Antibody Fv variants against a HicA family toxin

The target is a type II toxin-antitoxin system HicA family toxin from Gammaproteobacteria: MSANVKDVLQQLQGAGGSLRCDELRRLLETLGFEVRDGKKAGHKVVTHAGLPSFYSTSYTCGHGKNPEIKPAYVRNIRKMLEEREPELSQWLKGETS

The starting Fv, with heavy (HC) and light (LC) chains each numbered sequentially: VH: QVQLQESGPGLVKPSETLSLTCTVSGFSVTSHNLHWVRQAPGKGLEWLGVIFQDGLYLYNTPFTSRLTISVDTSKNQFSLKLSSVTAADTAVYYCARYGSFLFDHWGQGTLVTVSS VL: EIVLTQSPDFQSVTPKEKVTITCRASQSVLRHLHWYQQKPDQSPKLLIKHASKLESGIPSRFSGSGSGTDFTLTINSLEAEDAATYYCQQTIKLPVTFGQGTKLEIK

Folding the sequences together gives this model.
Amino acid sequence: MSANVKDVLQQLQGAGGSLRCDELRRLLETLGFEVRDGKKAGHKVVTHAGLPSFYSTSYTCGHGKNPEIKPAYVRNIRKMLEEREPELSQWLKGETS
Amino acid sequence: QVQLQESGPGLVKPSETLSLTCTVSGFSVTSHNLHWVRQAPGKGLEWLGVIFQDGLYLYNTPFTSRLTISVDTSKNQFSLKLSSVTAADTAVYYCARYGSFLFDHWGQGTLVTVSS
Amino acid sequence: EIVLTQSPDFQSVTPKEKVTITCRASQSVLRHLHWYQQKPDQSPKLLIKHASKLESGIPSRFSGSGSGTDFTLTINSLEAEDAATYYCQQTIKLPVTFGQGTKLEIK
């Protein structure tokens, strides 16, 4: 099964408060997002080369090895994915309007 | 109708800064991701960088120390500055808009020659 | 960075022949692969978008196929005006990259 937005959304919902930063990065990367380090330690910047109207977003990882991400960032990522799901799904298929 | 047009000096001296402006019409510079691409004479196409709708930017690795891309929303323009130029920077420079999952509009290109 | 490798680099062709140009990506680009034509002293002109969709105003003798890593541009019944350099481009990932180009000349 190729990556799709609804599967990622379901995984984010199911994680609750226990999602790790590497897990979030991997999920976003399956949808074509790029996750880069920001200026502050732990800060991550999310972009998408292929979505014409995407505004970048960010989140912060804690300290230590593969830290947990705060639920507020998970909610923000879920909201962004929900809002963008139709366009992102079309992009993943390689289709144009 | 969507249009992009590059402008700027056609001749730049070595070690100086190459400065170009892309004037857009038919859309706002803040509604799309905007790119710069160049092509040296007789060579292929080389992507230089992008400025995203939200002001974030990303430059191709060889140019990270010399390249600045910026936007002027009041004039509906975006610009390129490339510092410390050499003859290797002689190229046709294109601005381009990203839309519909590809570069949907290109400027006509402007030749910049780096020569004493 | 995704490297696009075109074949051939150069081809001398006879009018009315079928011409095939290939583009191979170093990793999957899905269908985010586009073909451009460039004539001397002109800007690149989009021919094929998203691997196989013909751009408006482009003659139907041009077609594209492929997905993933292997792509083909085909010109059925070449015309003299098709003498140009052809480039593939991927837009799935930054940096955006182009193939090295394929120059077609008319015999």

Every structure and change in binding described here is a prediction, and none has been measured.

With LC p.Thr91Arg, the starting design is predicted to remain by far the better binder. LC Thr91, in CDR-L3, only grazes target Ala49, and the mutant cannot be placed reliably on the toxin. There may be too little room here for a long, charged side chain.

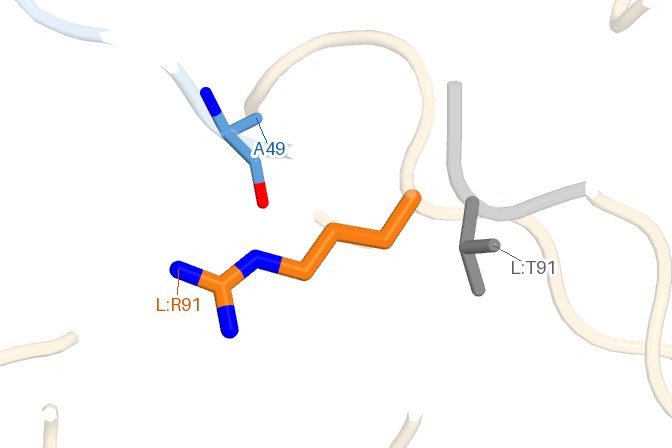
LC p.Thr91Arg beside target Ala49, with the old side chain gray, the new one orange and the target blue. These views use one predicted model apiece and draw its polar contacts as dashes; a bond that most other predictions lack is treated as absent in the text.

Note on LC p.Leu94Arg: predicted binding falls sharply. LC Leu94, also in CDR-L3, rests against target Ala49, whereas arginine leaves the binding mode uncertain. Alanine's methyl group offers nothing to a charge, so a nonpolar partner probably suits it better.

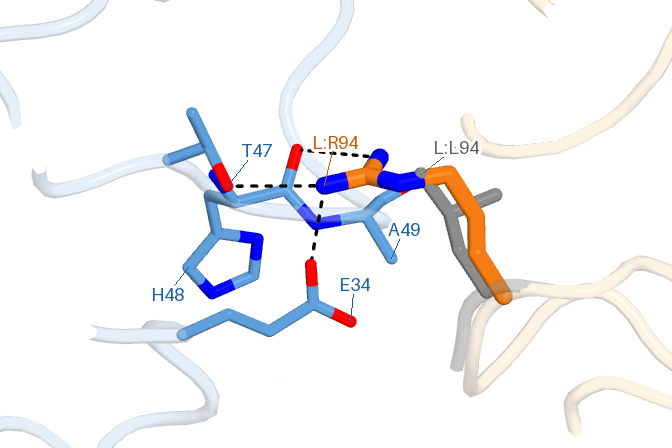
LC p.Leu94Arg with target Glu34, Thr47, His48 and Ala49.

The HC p.Phe52Arg mutant's modelled grip is about as tight as before. In CDR-H2, phenylalanine's packing against target Thr47 gives way to hydrogen bonds from arginine to the backbone of target His48 and Phe54, while HC Gln53 loses target Tyr55. Gains and losses appear to cancel, and the starting design stays the current lead.

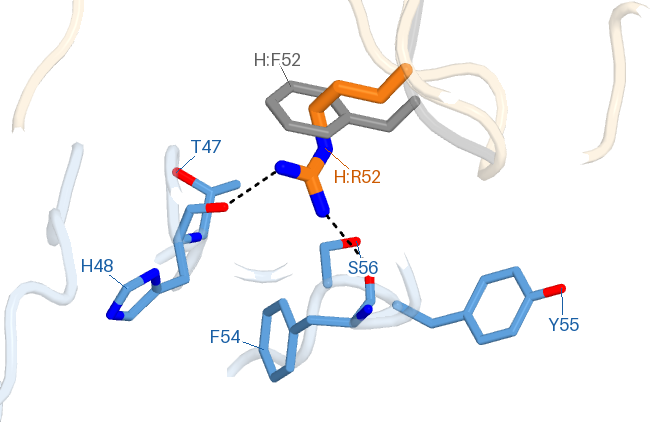
HC p.Phe52Arg with target Thr47, His48, Phe54 and Tyr55.

If LC p.Arg31Glu goes ahead, the current lead is expected to be the better binder. LC Arg31, in CDR-L1, lies against target Gly94, and the glutamate mutant yields no dependable complex. Charge reversal is a plausible cause, although the arginine has no salt bridge to lose.

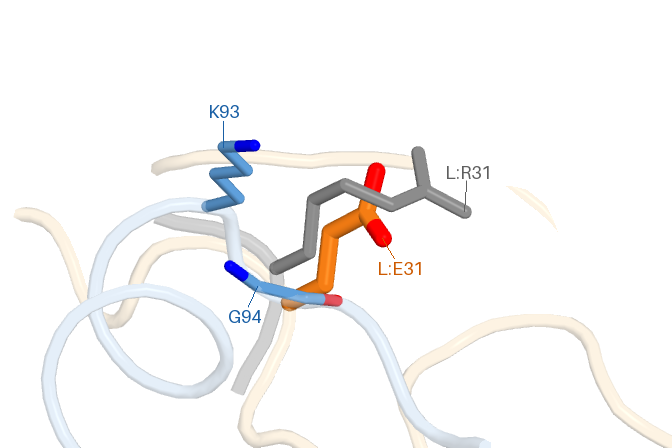
LC p.Arg31Glu with target Lys93 and Gly94.

Note on LC p.Leu30Ile: computed binding stays roughly level. Both isomers pack against target Leu92 from CDR-L1, suggesting that this hydrophobic contact tolerates a shift in branching. Leucine stays.

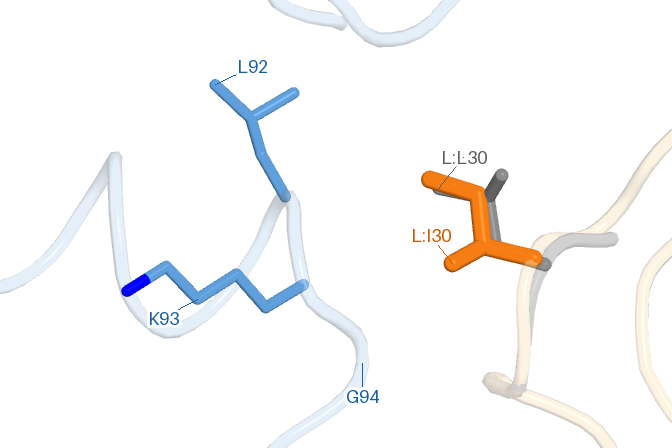
LC p.Leu30Ile with target Leu92, Lys93 and Gly94.

The HC p.Leu58Tyr mutant's predicted grip is looser than the current lead's. HC Leu58, in CDR-H2, leans on target Arg36. The larger ring may fit poorly there, but the mutant's structure is too uncertain to show why.

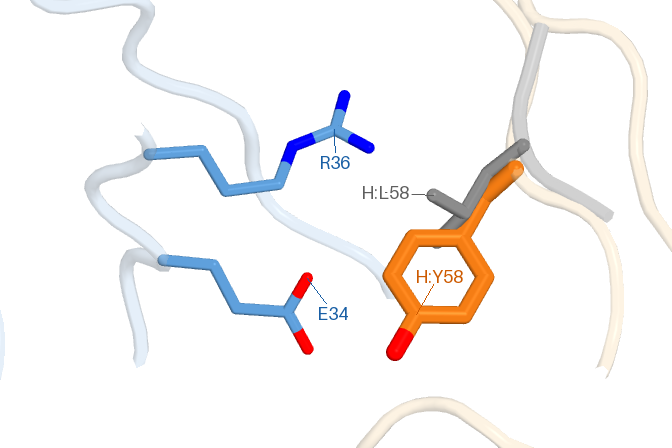
HC p.Leu58Tyr with target Glu34 and Arg36.

If HC p.Ser100Met, LC p.Arg31Lys and LC p.Leu94Phe go in together, the current lead is predicted to be outperformed. LC Phe94 keeps leucine's contact with target Ala49, adds packing against target Glu34 and hydrogen-bonds to that glutamate through its own backbone. LC Lys31 only brushes target Gly94, where arginine packed. In CDR-H3, HC Met100 keeps serine's faint contact with target Pro52 but not with Thr96. The phenylalanine has the most visible gains, but no edit is tested alone, so credit stays with the set. All three enter the current lead.

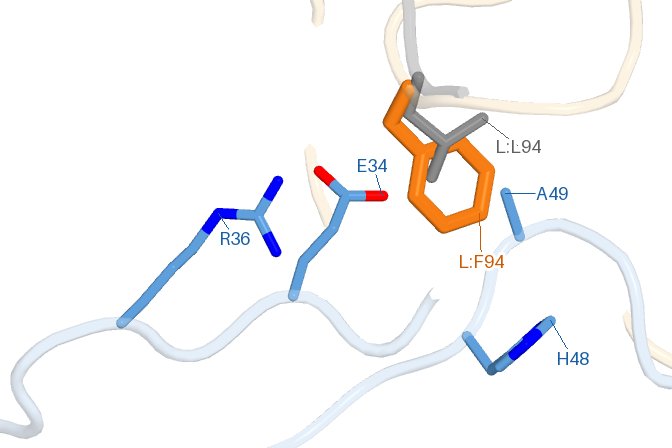
LC p.Leu94Phe with target Glu34, Arg36, His48 and Ala49.

Note on LC p.His32Ala: modelled binding drops steeply. LC His32, in CDR-L1, packs against target Trp91 and hydrogen-bonds to both its backbone and its side chain. Alanine makes no lasting contact. The likely cost is the loss of a ring that supplies both a flat surface and polar nitrogens.

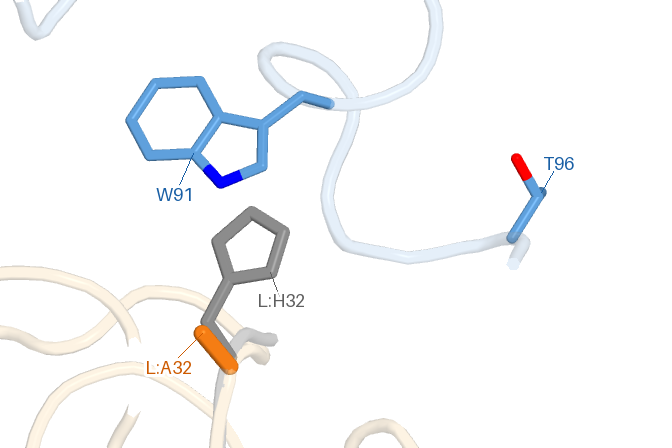
LC p.His32Ala with target Trp91 and Thr96.

The LC p.Ile92Val mutant's computed grip is tighter than before. This CDR-L3 residue still touches target Trp91, and now LC Leu30 reaches that tryptophan too, while LC Lys93 meets target Glu34. Trimming one carbon may let the neighbouring residues settle closer. This mutant becomes the current lead.

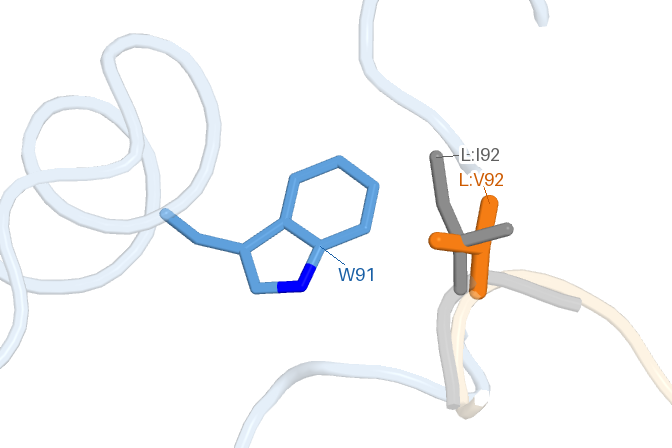
LC p.Ile92Val with target Trp91.

If LC p.Lys31Gln is made, the current lead is expected to remain the better binder. Glutamine packs against target Gly94, which lysine only skims, so the contacts do not explain the loss. Taken with the earlier glutamate, the result suggests a preference for positive charge here.

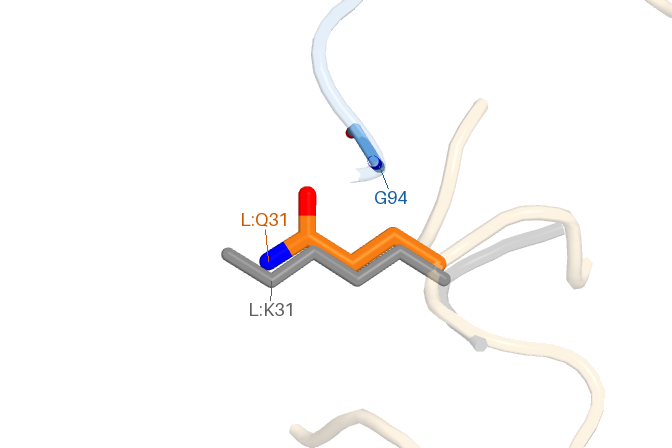
LC p.Lys31Gln with target Gly94.

Note on LC p.Val92Pro: predicted binding goes down a long way. Valine sits against target Trp91, but with proline no trustworthy arrangement emerges. Proline restricts the backbone and removes its amide hydrogen, which may distort CDR-L3.

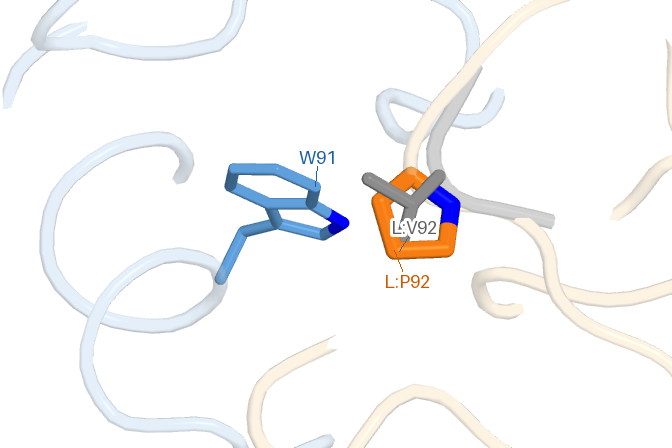
LC p.Val92Pro with target Trp91.

The HC p.Gln53Pro mutant's modelled hold on the toxin is tighter than before. Glutamine touches target Ser53 and Tyr55, while proline keeps only Tyr55. With no contact added, the benefit may come from stiffening CDR-H2 in a shape that suits the target. The edit joins the current lead.

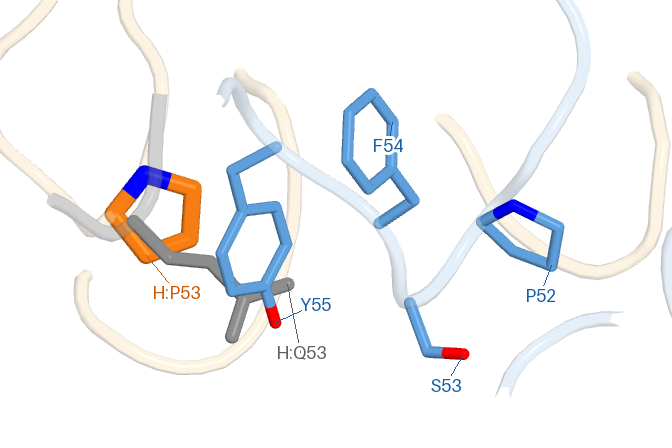
HC p.Gln53Pro with target Pro52, Ser53, Phe54 and Tyr55.

If HC p.Asp54Tyr, HC p.Phe101Leu and LC p.Lys31His go in together, the current lead is predicted to be much the better binder. In CDR-H2, HC Asp54's hydrogen bonds to the backbone and side chain of target Ser56 are traded for tyrosine packing against target Tyr55. In CDR-H3, HC Leu101 retains target Gln90 and Trp91 and picks up Thr96, but loses phenylalanine's reach to Pro52 and Glu87. LC His31 sits more fully against target Gly94 than lysine does. Elsewhere, HC Tyr98 gains target Leu51 and HC Phe52 loses target Tyr55. The lost hydrogen bonds and aromatic surface are plausible causes, but the edits' effects cannot be separated. None is kept.

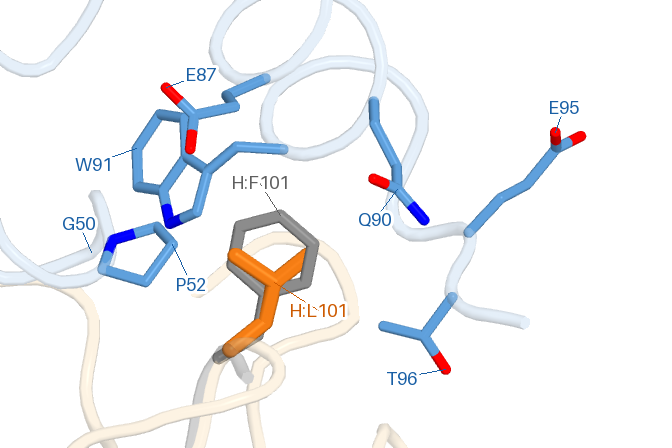
HC p.Phe101Leu with target Pro52, Glu87, Gln90, Trp91 and Thr96.

Note on HC p.Gly99Thr: computed binding weakens greatly. Both residues only graze target Pro52 from CDR-H3, and the differences lie elsewhere. The HC Ser31 backbone gains a hydrogen bond to target Ser53, which HC Pro53 now also touches, while HC Phe52 loses target Tyr55 and HC Phe101 loses target Glu87. Glycine may allow a loop shape that branched threonine cannot adopt, so that the edit shifts how the heavy chain sits.

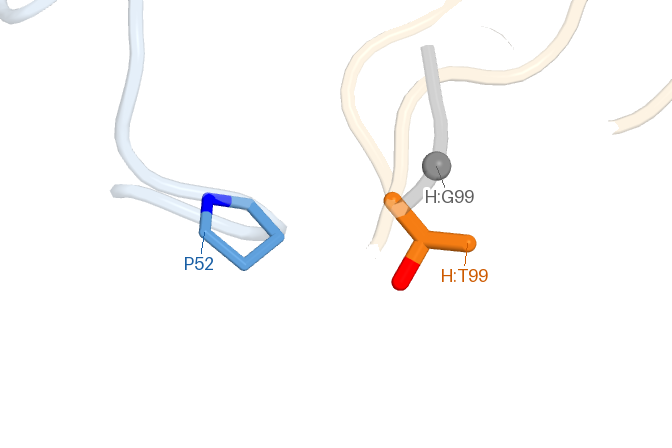
HC p.Gly99Thr with target Pro52.

The HC p.Pro53Leu mutant's predicted grip is far looser than before. Leucine keeps target Tyr55 and adds target Ser53, but HC Phe52 comes away from Tyr55. As with glutamine, touching more of the target does not make up for lacking proline, which again points to loop shape.

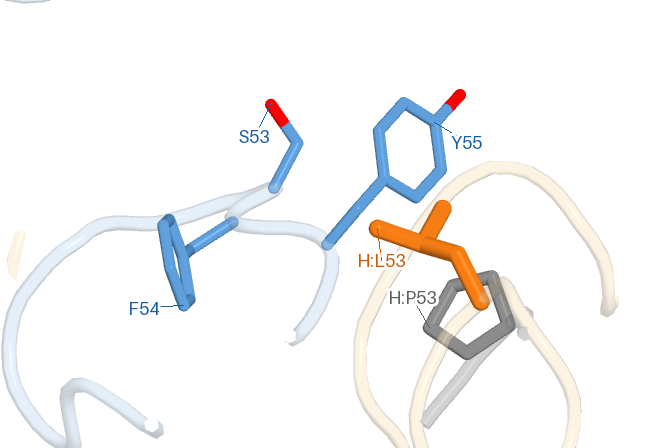
HC p.Pro53Leu with target Ser53, Phe54 and Tyr55.

If HC p.Phe52Val goes ahead, the current lead is expected to stay the better binder. Phenylalanine spans target Thr47 and Tyr55, whereas valine touches target Phe54 instead. HC Leu56 also loses target Val45, and HC Phe101 loses target Glu87. Since long arginine is tolerated in the starting design, reach may matter more here than aromatic character.

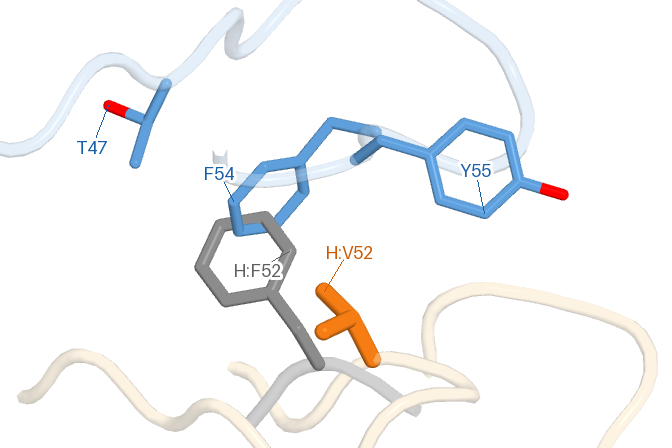
HC p.Phe52Val with target Thr47, Phe54 and Tyr55.

The best design overall carries HC p.Gln53Pro and p.Ser100Met with LC p.Arg31Lys, p.Ile92Val and p.Leu94Phe. Its complex is modelled with confidence, and it is predicted to bind far better than the start.

Its sequence: VH: QVQLQESGPGLVKPSETLSLTCTVSGFSVTSHNLHWVRQAPGKGLEWLGVIFPDGLYLYNTPFTSRLTISVDTSKNQFSLKLSSVTAADTAVYYCARYGMFLFDHWGQGTLVTVSS VL: EIVLTQSPDFQSVTPKEKVTITCRASQSVLKHLHWYQQKPDQSPKLLIKHASKLESGIPSRFSGSGSGTDFTLTINSLEAEDAATYYCQQTVKFPVTFGQGTKLEIK

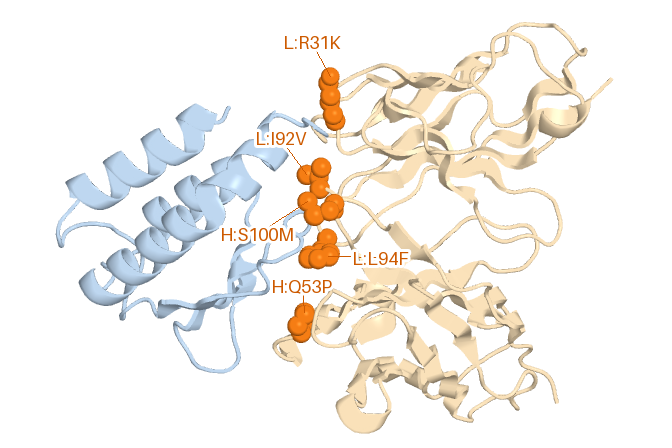
The whole final complex, with the target pale blue, the binder pale orange and side chains that differ from the start as orange spheres.

The predictions favor a binder that surrounds target Trp91, using hydrogen-bonding LC His32, compact LC Val92, an aliphatic residue at LC 30 and the ring of HC Phe101. Beside target Ala49 and Glu34 they favor a nonpolar LC 94, phenylalanine in the best design, and near target Gly94 a positively charged LC 31.

Along target Thr47 to Ser56, they favor a large side chain at HC 52, proline at HC 53 and glycine at HC 99. HC Tyr98 and HC Asp54 supply hydrogen bonds to target Gly50 and Ser56 respectively, though they, like HC Phe101, are never tested alone. HC Leu56 and HC Leu58 cover target Val45 and Arg36.

The predictions disfavor arginine at LC 91 or LC 94, proline at LC 92, glutamate or glutamine at LC 31, and shortening LC His32 or HC Phe52. They also count against leucine at HC 53, tyrosine at HC 58 and threonine at HC 99. On this target, an added contact seems to be worth less than loops that keep the existing contacts in place.